This site on an adenine methyltransferase poses a mixed chemical problem. Much of it is loop, where exposed backbone and charged side chains lie among aromatic rings, beside hydrophobic residues on strands. A binder has to cover the nonpolar surfaces while offering partners to the polar groups that it shields from water.

Target sequence: MVNLNQSNTPKSEKDYWRTPNSLINDAIGLLNTWRFSVDVCAKDAETSIGLATAYIDESIDALSPSVEWDEDYIVKNGYYHCRHLPMFCNPPFSKKWEFFQRAIEQSKSSGHEILMVLPYTPATRAWHENVISQNCIIYVPDGRYQFLLPNGERSQNSCSFETCLILIVPFKCGNVIVNYERG

The starting design is a 63-residue minibinder with two helices joined by a loop: MKEELKKLYNLEVDDYILFLNRAFSYAIVAGGDLKEVKKVLDKKKKEFKEDIEEIIEKAEKLS

Here is the predicted structure of the unmutated complex.
Amino acid sequence: MVNLNQSNTPKSEKDYWRTPNSLINDAIGLLNTWRFSVDVCAKDAETSIGLATAYIDESIDALSPSVEWDEDYIVKNGYYHCRHLPMFCNPPFSKKWEFFQRAIEQSKSSGHEILMVLPYTPATRAWHENVISQNCIIYVPDGRYQFLLPNGERSQNSCSFETCLILIVPFKCGNVIVNYERG
Amino acid sequence: MKEELKKLYNLEVDDYILFLNRAFSYAIVAGGDLKEVKKVLDKKKKEFKEDIEEIIEKAEKLS
């Protein structure tokens, strides 16, 4: 299988795709939660997910070793942070594995579960190097989500790859696959 | 002010109850080491007690 950007969406543009509400709605059902403590990868308050009242932007830089995801965030109007809530991360496509590594570290240090939006590519070297050895629940949907362009409009094209929701947990479980139907 | 602390208290309770449900689901789904899940539950229980007591202390100072 050739990993194509299907001619319609350059890789650099995928870095700025925004999370659709349908994905968020499925995520809260899967995690039995109604909100997230921090959206660790957002451009600004407007583009951050609505179910998080705090976010981390490029100026803070969630990839920086000195940044703690449960402390170094920007609050939004109506801010409320709870240590019992999961964090959310839809990383830039080109930096997805760097964000995954940071999420592993931050889940261990903070005790938060962290839900990541990532391509489901288990038959790749990158997956074997990054995911196989970690404690994750990997939620695999029955189809593809329609991500949003930076301006909030729906992407005209579906993703050229399958998406999964990877829940990094602060306890030992290895990799667990859970198939689900999108709502 | 006192109503805002009551709202915060209720949010902490609701979020903790939902966490307990998630932790139970994870133990079943993952087939994980129950000792490790218990460690997380104990840690979150301690954190919940601390957070609730902090809210109560703030409410007492306002009265």
């Amino acid at each position: 299988m050739v990993n194509l950007n299907q001619s319609n969406t350059p890789k650099s543009e995928k870095d700025y795709w925004r999370t659709p509400n349908s994905l968020i709605n499925d995520a809260i059902g899967l995690l039995n939660t109604w909100r997230f403590s921090v959206d660790v990868c957002a451009k600004d308050a407007e583009t951050s997910i609505g179910l998080a009242t705090a976010y981390i932007d490029e100026s803070i830089d969630a990839l920086s070793p000195s940044v703690e995801w449960d402390e170094d965030y920007i609050v939004k109007n109506g801010y409320y942070h709870c240590r019992h809530l999961p964090m959310f991360c839809n990383p830039p496509f080109s930096k997805k594995w760097e964000f995954f590594q940071r999420a592993i570290e931050q889940s261990k240090s903070s005790g938060h579960e962290i839900l990541m939006v990532l391509p489901y590519t288990p038959a790749t070297r990158a997956w074997h190097e990054n995911v196989i050895s970690q404690n994750c629940i990997i939620y695999v949907p029955d189809g593809r989500y329609q991500f949003l362009l930076p301006n909030g409009e729906r992407s005209q094209n579906s993703c050229s790859f399958e998406t999964c929701l990877i829940l990094i947990v602060p306890f030992k479980c290895g990799n667990v696959i859970v198939n689900y139907e999108r709502g | 002010m006192k109503e805002e602390l009551k709202k915060l208290y209720n949010l902490e309770v609701d979020d903790y109850i939902l966490f307990l449900n998630r932790a139970f689901s994870y133990a079943i789904v993952a087939g994980g080491d129950l000792k490790e899940v218990k460690k997380v539950l104990d840690k979150k229980k301690k954190e919940f007690k601390e957070d609730i007591e902090e809210i109560i202390e703030k409410a007492e100072k306002l009265s």

All structures and binding outcomes here are computed predictions, not measurements. Each step mutates the reference, the best design so far. Residues belong to the binder unless identified as the target's.

## Step 1: positions 23, 47 and 60

Ala23 changes to Met, Glu47 to Gln and Glu60 to Lys. Of these, only Glu47 has steady contact, lying against target Arg83 and hydrogen-bonding to it through its own backbone. Predicted affinity improves greatly over the starting design, and the variant becomes the reference.

Met23 reaches target Pro170 and Phe171, Gln47 keeps the packing but not the hydrogen bond, and Lys60 makes no lasting contact. Lys43 gains a bond to the backbone of target Ser109. Methionine plausibly fills a space that alanine leaves open, although its contribution is not isolated.

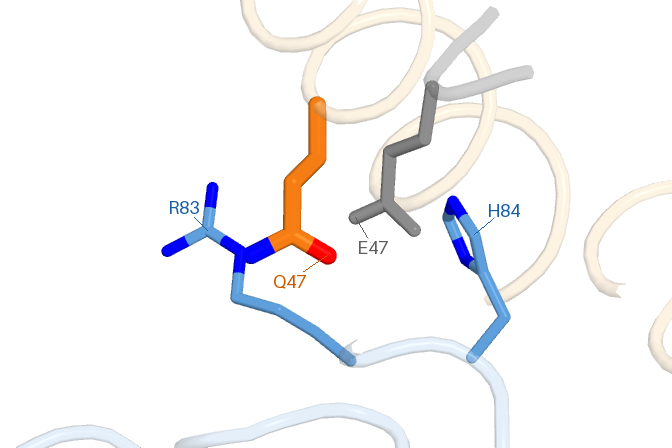
Glu47 to Gln beside target Arg83 and His84, with the old side chain gray, the new one orange and target residues blue. Dashes in these pictures mark polar contacts in a single prediction; only those that persist from model to model count as bonds in the text.

## Step 2: positions 15 and 19

Asp15, which hydrogen-bonds to target Trp34 and rests on Cys82 and Leu85, changes to Gln. Phe19, which grazes target His84, Gly111 and Glu113, changes to Pro. The pair pushes predicted binding sharply downward and is dropped.

The variant has no reliable placement on the target. Proline may disrupt the first helix, while glutamine removes a charge and lengthens a hydrogen-bonding side chain.

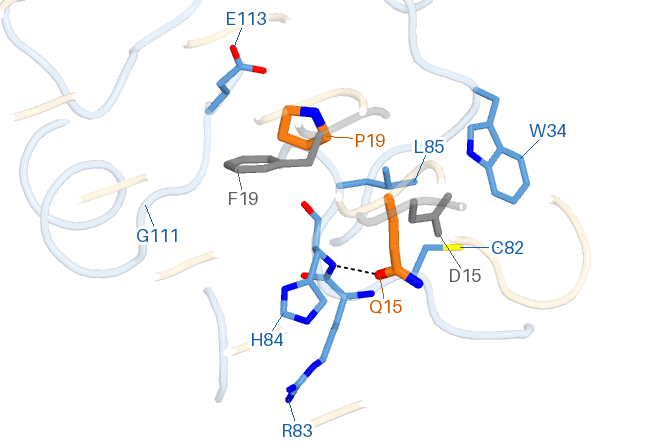
Asp15 to Gln and Phe19 to Pro, with target Trp34, Cys82, His84, Leu85 and Glu113.

## Step 3: positions 29 and 45

Val29, in contact with target Ile137, changes to Leu, and Lys45, with no steady partner, changes to Glu. The variant shows essentially unchanged predicted binding, so the reference stays.

Leu29 extends to target Val178 and Ala30 picks up target Val176, while Glu45 remains unengaged. This hydrophobic patch seems to accept a longer side chain at 29 without rewarding it.

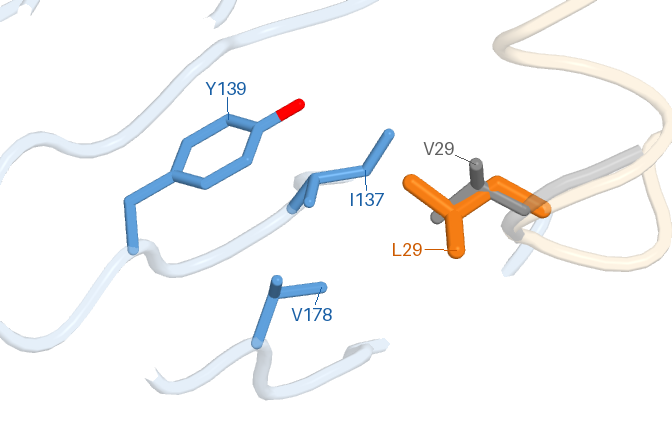
Val29 to Leu near target Ile137, Tyr139 and Val178.

## Step 4: positions 27, 30 and 33

Ala27 changes to Ser, Ala30 to Leu and Asp33 to Ala. Ala27 brushes target Phe171, Ala30 sits on target Ile137 and Cys173, and Asp33 lies against target Lys172, bonded backbone to backbone. Given these mutations, the variant is expected to fall far short of the reference and is discarded.

Leu30 adds target Phe171 and Val176, but Ser27 has no steady contact, and both position 33 and Glu36 lose their bonds to target Lys172. The extra nonpolar contact apparently cannot offset the loosened loop pairing.

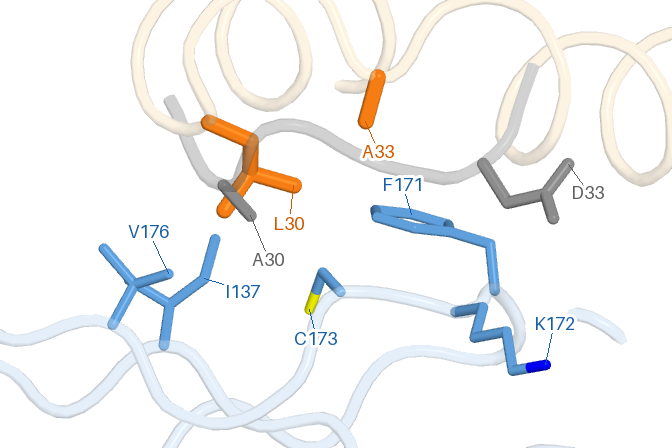
Ala30 to Leu and Asp33 to Ala, with target Ile137, Phe171, Lys172, Cys173 and Val176.

## Step 5: positions 26 and 36

Tyr26 changes to Ile and Glu36 to Trp. Tyr26 lies among target Leu31, Ile137, Leu167 and Val169 and hydrogen-bonds to target Glu113. Glu36 contacts target Phe171 and bonds to the backbone of Lys172. The result is a large predicted affinity loss, and neither mutation is kept.

Ile26 retains much of the packing and Trp36 still meets target Phe171, but both hydrogen bonds disappear. Tyrosine probably suits a spot that needs nonpolar bulk with a polar tip.

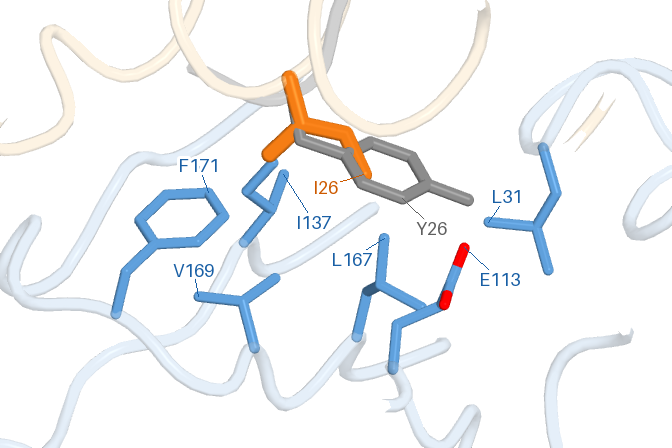
Tyr26 to Ile among target Leu31, Glu113, Ile137, Leu167, Val169 and Phe171.

## Step 6: positions 12 and 22

Glu12, hydrogen-bonded to target His84, changes to Leu, and Arg22 changes to Ser. Arg22 forms a salt bridge with target Glu113, bonds to the backbone of His84 and rests on Leu31 and Pro86. For this binder, the pair strongly hinders predicted binding and is set aside.

Leu12 only skims the target, and Ser22 bonds just to the backbone of target Leu31. Asp15 also loses its bond to target Trp34. Serine likely lacks the reach and charge to replace arginine.

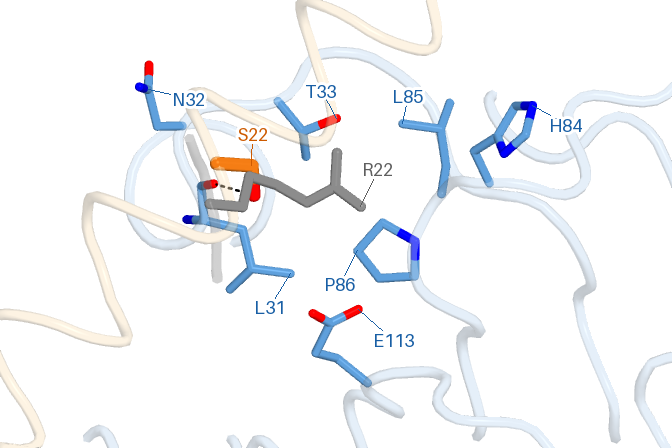
Arg22 to Ser, with target Leu31, His84, Pro86 and Glu113.

## Step 7: positions 11, 19 and 23

Leu11 changes to Met, Phe19 to His and Met23 to Val. Leu11 contacts target Trp34 and Tyr80, Phe19 sits lightly near target His84, and Met23 covers target Pro170 and Phe171. Predicted affinity is much diminished versus the reference, which stands.

Met11 keeps only target Tyr80, and Val23 loses steady contact, probably because it is too short. His19 meets target His84 and bonds to Glu113, but burying a more polar ring may carry its own cost.

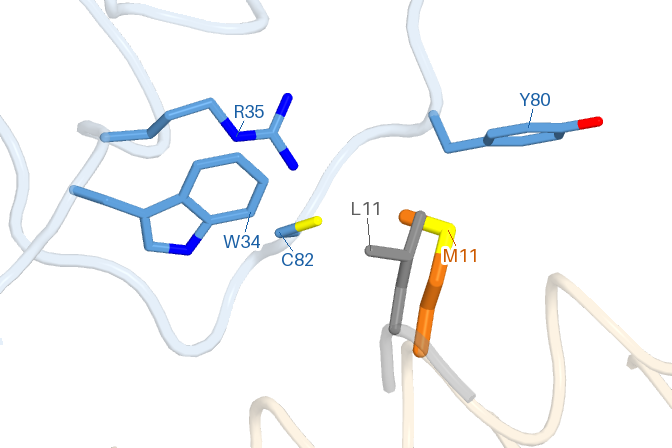
Leu11 to Met near target Trp34, Arg35, Tyr80 and Cys82.

## Step 8: positions 44 and 47

Lys44, hydrogen-bonded to target His112, and Gln47, resting on target Arg83, both change to Tyr. Together they drive predicted binding steeply downward and are not retained.

No dependable bound arrangement emerges. Rigid rings may fit poorly against polar loops that accommodate flexible side chains.

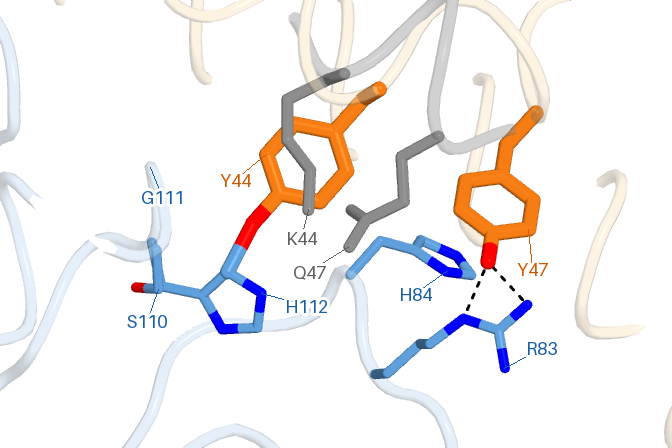
Lys44 to Tyr and Gln47 to Tyr, with target Arg83, His84 and His112.

## Step 9: positions 4, 19 and 43

Glu4 changes to Ala, Phe19 to Arg and Lys43 to Ala. Glu4 has no steady partner, Phe19 is in marginal contact around target His84, and Lys43 bonds to the backbone of target Ser109. The variant shows far poorer predicted binding and is dropped.

Its position on the target is uncertain. Alanine cannot supply the lysine's hydrogen bond, and arginine may be hard to accommodate in place of a nonpolar ring.

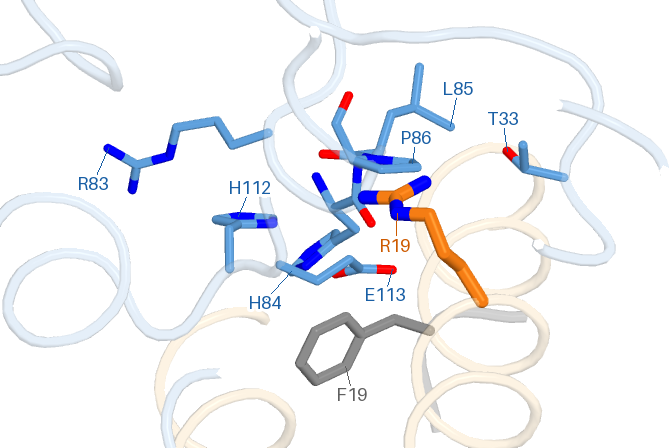
Phe19 to Arg, with the variant laid onto the earlier design's pose near target Arg83, His84, His112 and Glu113.

## Step 10: positions 7 and 33

Lys7, without steady contact, changes to Ile, and Asp33, paired with target Lys172, changes to Gly. With these mutations, the variant is expected to bind less well than the reference and is discarded.

Ile7 finds no partner and Gly33 makes only glancing contact. As with Ala33, the bonds from positions 33 and 36 to target Lys172 vanish, suggesting that aspartate helps hold the binder's loop in place.

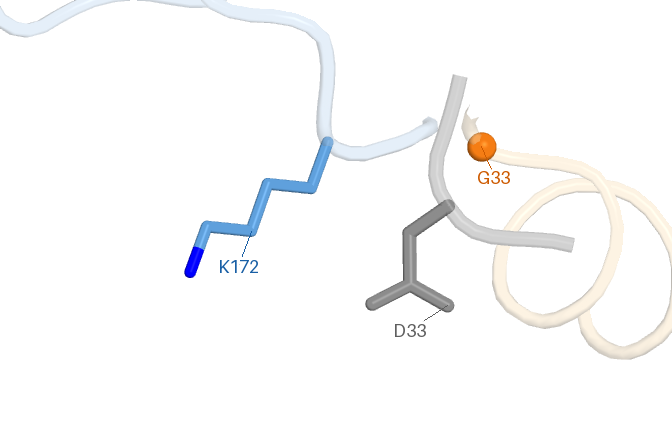
Asp33 to Gly beside target Lys172.

## Step 11: positions 11 and 12

Leu11, against target Trp34 and Tyr80, changes to Ile, and Glu12, bonded to target His84, changes to Thr. The outcome is a predicted affinity gain, and both mutations enter the reference.

Ile11 contacts target Tyr80, and Thr12 has no steady partner. On the second helix, Lys44 gains bonds to the backbones of target Arg83 and Ser110 and packs against His84. The local contacts do not explain the gain, which may reflect a small shift in how the binder sits.

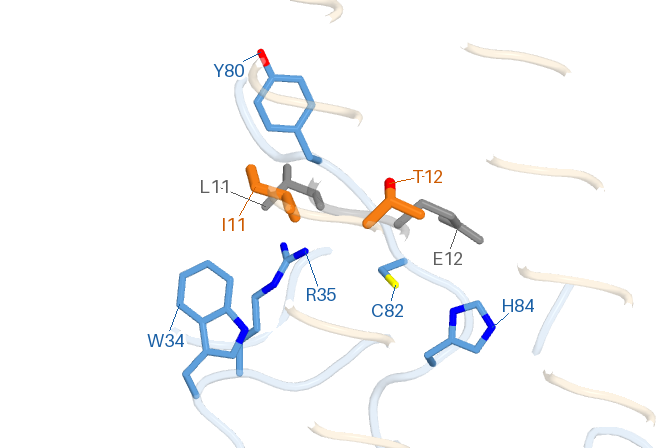
Leu11 to Ile and Glu12 to Thr, with target Trp34, Tyr80 and His84.

## Step 12: positions 15, 22 and 36

Asp15 changes to Asn, Arg22 to Gly and Glu36 to Lys. In the reference, Asp15 and Arg22 form salt bridges with target Arg35 and Glu113, respectively, and Glu36 bonds to the backbone of target Lys172. The combination severely hinders predicted binding and is not kept.

The variant cannot be placed with confidence. Neither salt bridge remains possible, and Lys36 could repel target Lys172, but these effects cannot be separated.

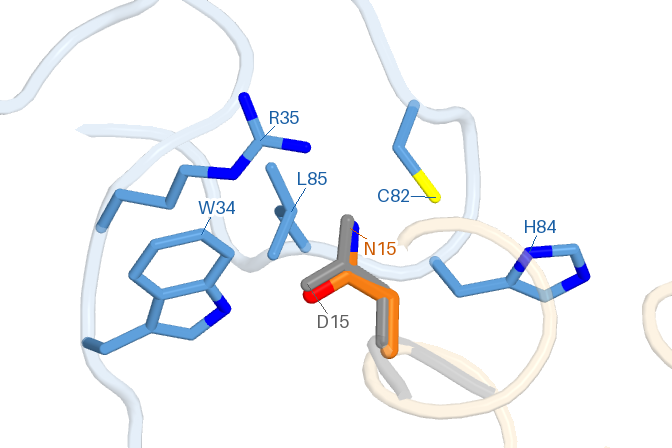
Asp15 to Asn, with the variant laid onto the earlier design's pose near target Trp34, Arg35, Cys82 and Leu85.

## Step 13: positions 43 and 48

Lys43, which bonds to the backbone of target Ser109 and touches Ser110, changes to Gly. Phe48, against target His84, changes to Leu. Predicted affinity falls far below that of the reference, which stays.

Neither new residue holds a contact, and the bonds from Lys44, Gln47 and Glu50 to target Arg83 are lost. Shorter side chains, including a helix-weakening glycine, probably loosen this whole stretch.

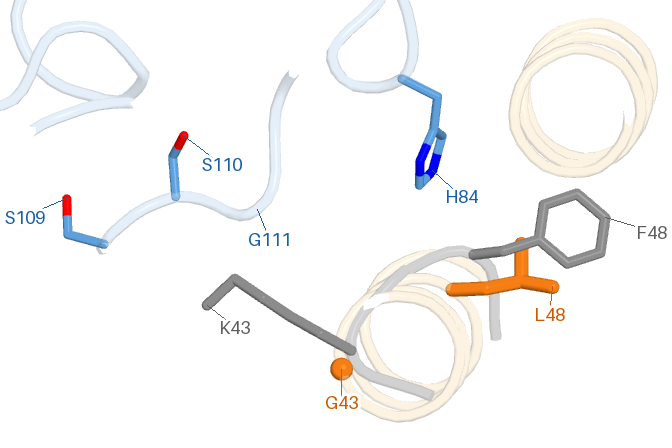
Lys43 to Gly and Phe48 to Leu, with target His84, Ser109, Ser110 and Gly111.

## Step 14: positions 14 and 59

Asp14 changes to Arg and Ala59 to Tyr; neither original residue has a steady target contact. The pair moves predicted binding upward and is carried forward.

Arg14 lies against target Trp34, while Tyr59 stays unengaged. Met23 now touches target Glu113, and Ala27 meets target Phe171. Arginine suits an aromatic face, but the benefit could also come from removing aspartate or from an indirect effect of Tyr59.

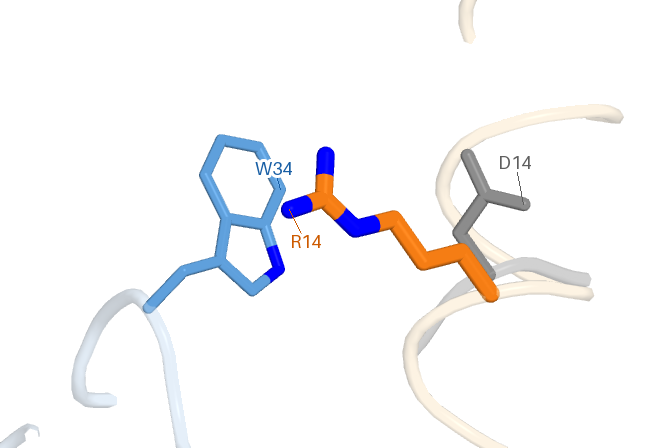
Asp14 to Arg beside target Trp34.

## Step 15: positions 14 and 47

Arg14, on target Trp34, changes to Val, and Gln47, on target Arg83, returns to Glu. The variant shows about the same predicted binding, so the reference is retained.

Val14 loses the tryptophan contact, and Lys43 loses its bond to target Ser109. Glu47 keeps the glutamine's packing and backbone bond. Unless opposing effects cancel, neither these lost contacts nor the charge at 47 is decisive.

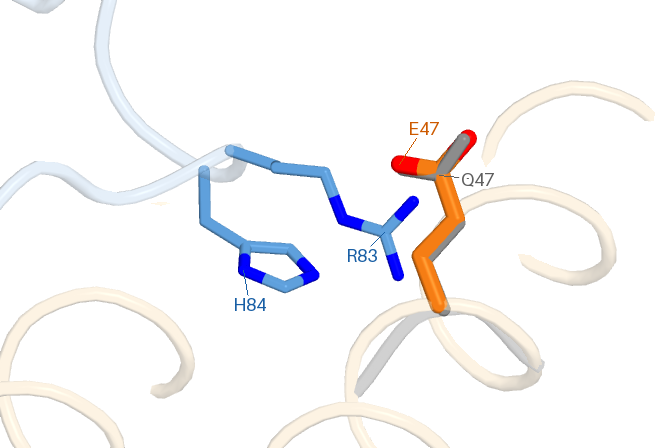
Gln47 to Glu near target Arg83 and His84.

## Step 16: positions 40 and 43

Val40, against target Pro170, changes to Ile, and Lys43, engaged with target Ser109 and Ser110, changes to Gln. Given this pair, the variant is expected to fall short of the reference and is dropped.

Ile40 adds target Phe171, but Gln43 has no steady contact, and Lys44 and Gln47 lose their bonds to target Arg83. As with Gly43, the neighbors are disturbed, so lysine may help seat this helix beyond making its own bond.

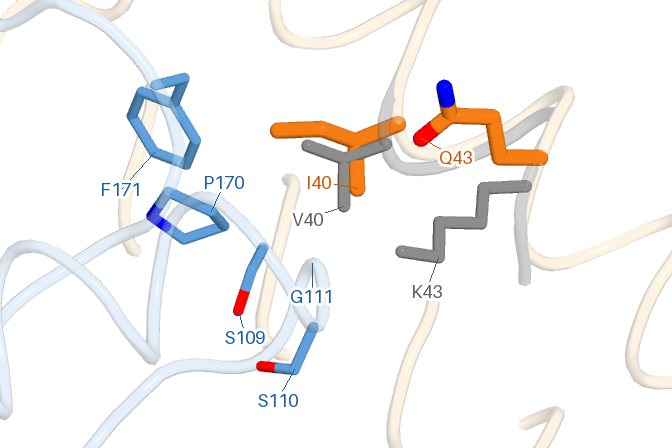
Val40 to Ile and Lys43 to Gln, with target Ser109, Ser110, Pro170 and Phe171.

## Step 17: positions 11 and 15

Ile11, against target Trp34 and Tyr80, changes to Trp. Asp15, bonded to target Trp34 and Arg35, changes to Val. A large affinity loss is predicted, and the reference holds.

Trp11 additionally reaches target Arg35, while Val15 rests on target His84 and Leu85 without polar bonds. Every replacement of Asp15 accompanies a steep predicted decline, pointing to a need for its carboxylate, although none is tested alone.

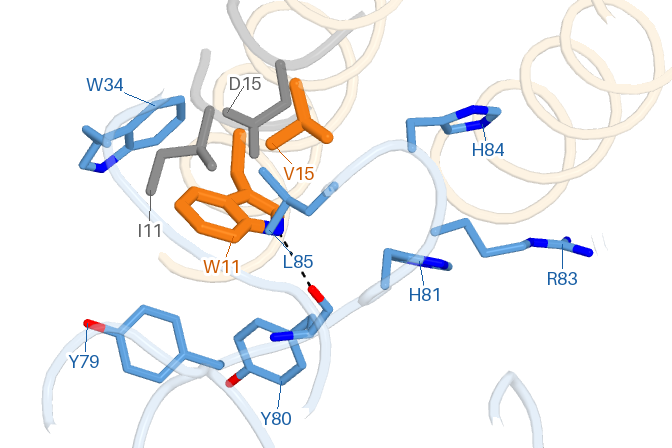
Ile11 to Trp and Asp15 to Val, with target Trp34, Tyr80, His84 and Leu85.

## Step 18: positions 7 and 19

Lys7, now against target Tyr80, changes to Tyr, and Phe19, now against target His84, changes to His. For this binder, the pair greatly hinders predicted binding and is discarded.

Tyr7 keeps the contact, but His19 only grazes the target. Leu8 and Ile11 leave target Tyr80, and Asp15 loses its salt bridge. Phenylalanine may help position the helix, since all its replacements occur in variants predicted to bind much more weakly.

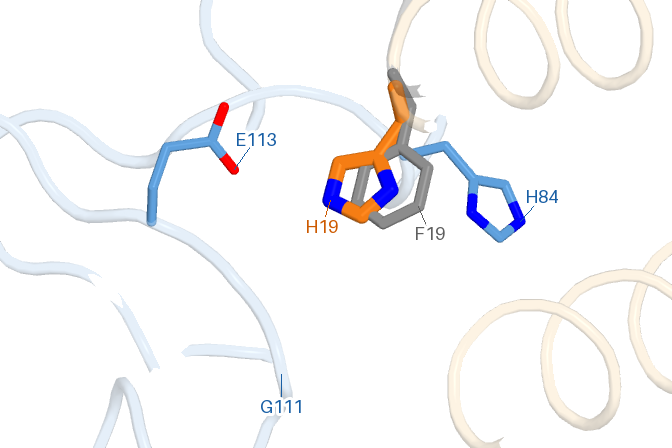
Phe19 to His near target His84, Gly111 and Glu113.

## What the target favors

The best design comes from step 14. It carries Ile11, Thr12, Arg14, Met23, Gln47, Tyr59 and Lys60, has a confidently modelled interface and is predicted to bind far better than the start.

Final sequence: MKEELKKLYNITVRDYILFLNRMFSYAIVAGGDLKEVKKVLDKKKKQFKEDIEEIIEKYKKLS

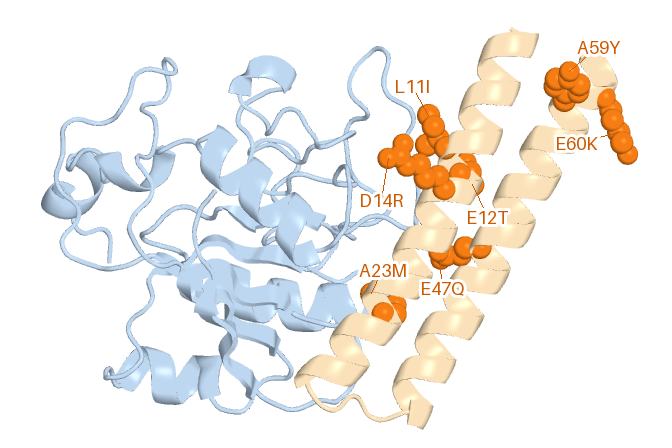
The final complex, with the target pale blue, the binder pale orange and side chains that differ from the start as orange spheres.

Because mutations come in groups, individual preferences are inferences. On the first helix, the predictions favor Asp15 facing target Trp34 and Arg35, with Arg22 and Tyr26 engaging target Glu113 while covering nearby nonpolar residues. They also favor a branched aliphatic residue at 11, phenylalanine at 19, a long nonpolar side chain at 23 and alanine at 27 and 30.

In the loop and second helix, they favor Asp33 and Glu36 at target Lys172, lysines at 43 and 44 that can reach exposed target backbone, and Phe48 against target His84. Positions 14, 29, 45 and 47 appear to allow some variation.

The predictions argue against proline or glycine within the helices, large rings at 44 and 47 together, and trading hydrogen bonds or salt bridges for hydrophobic bulk.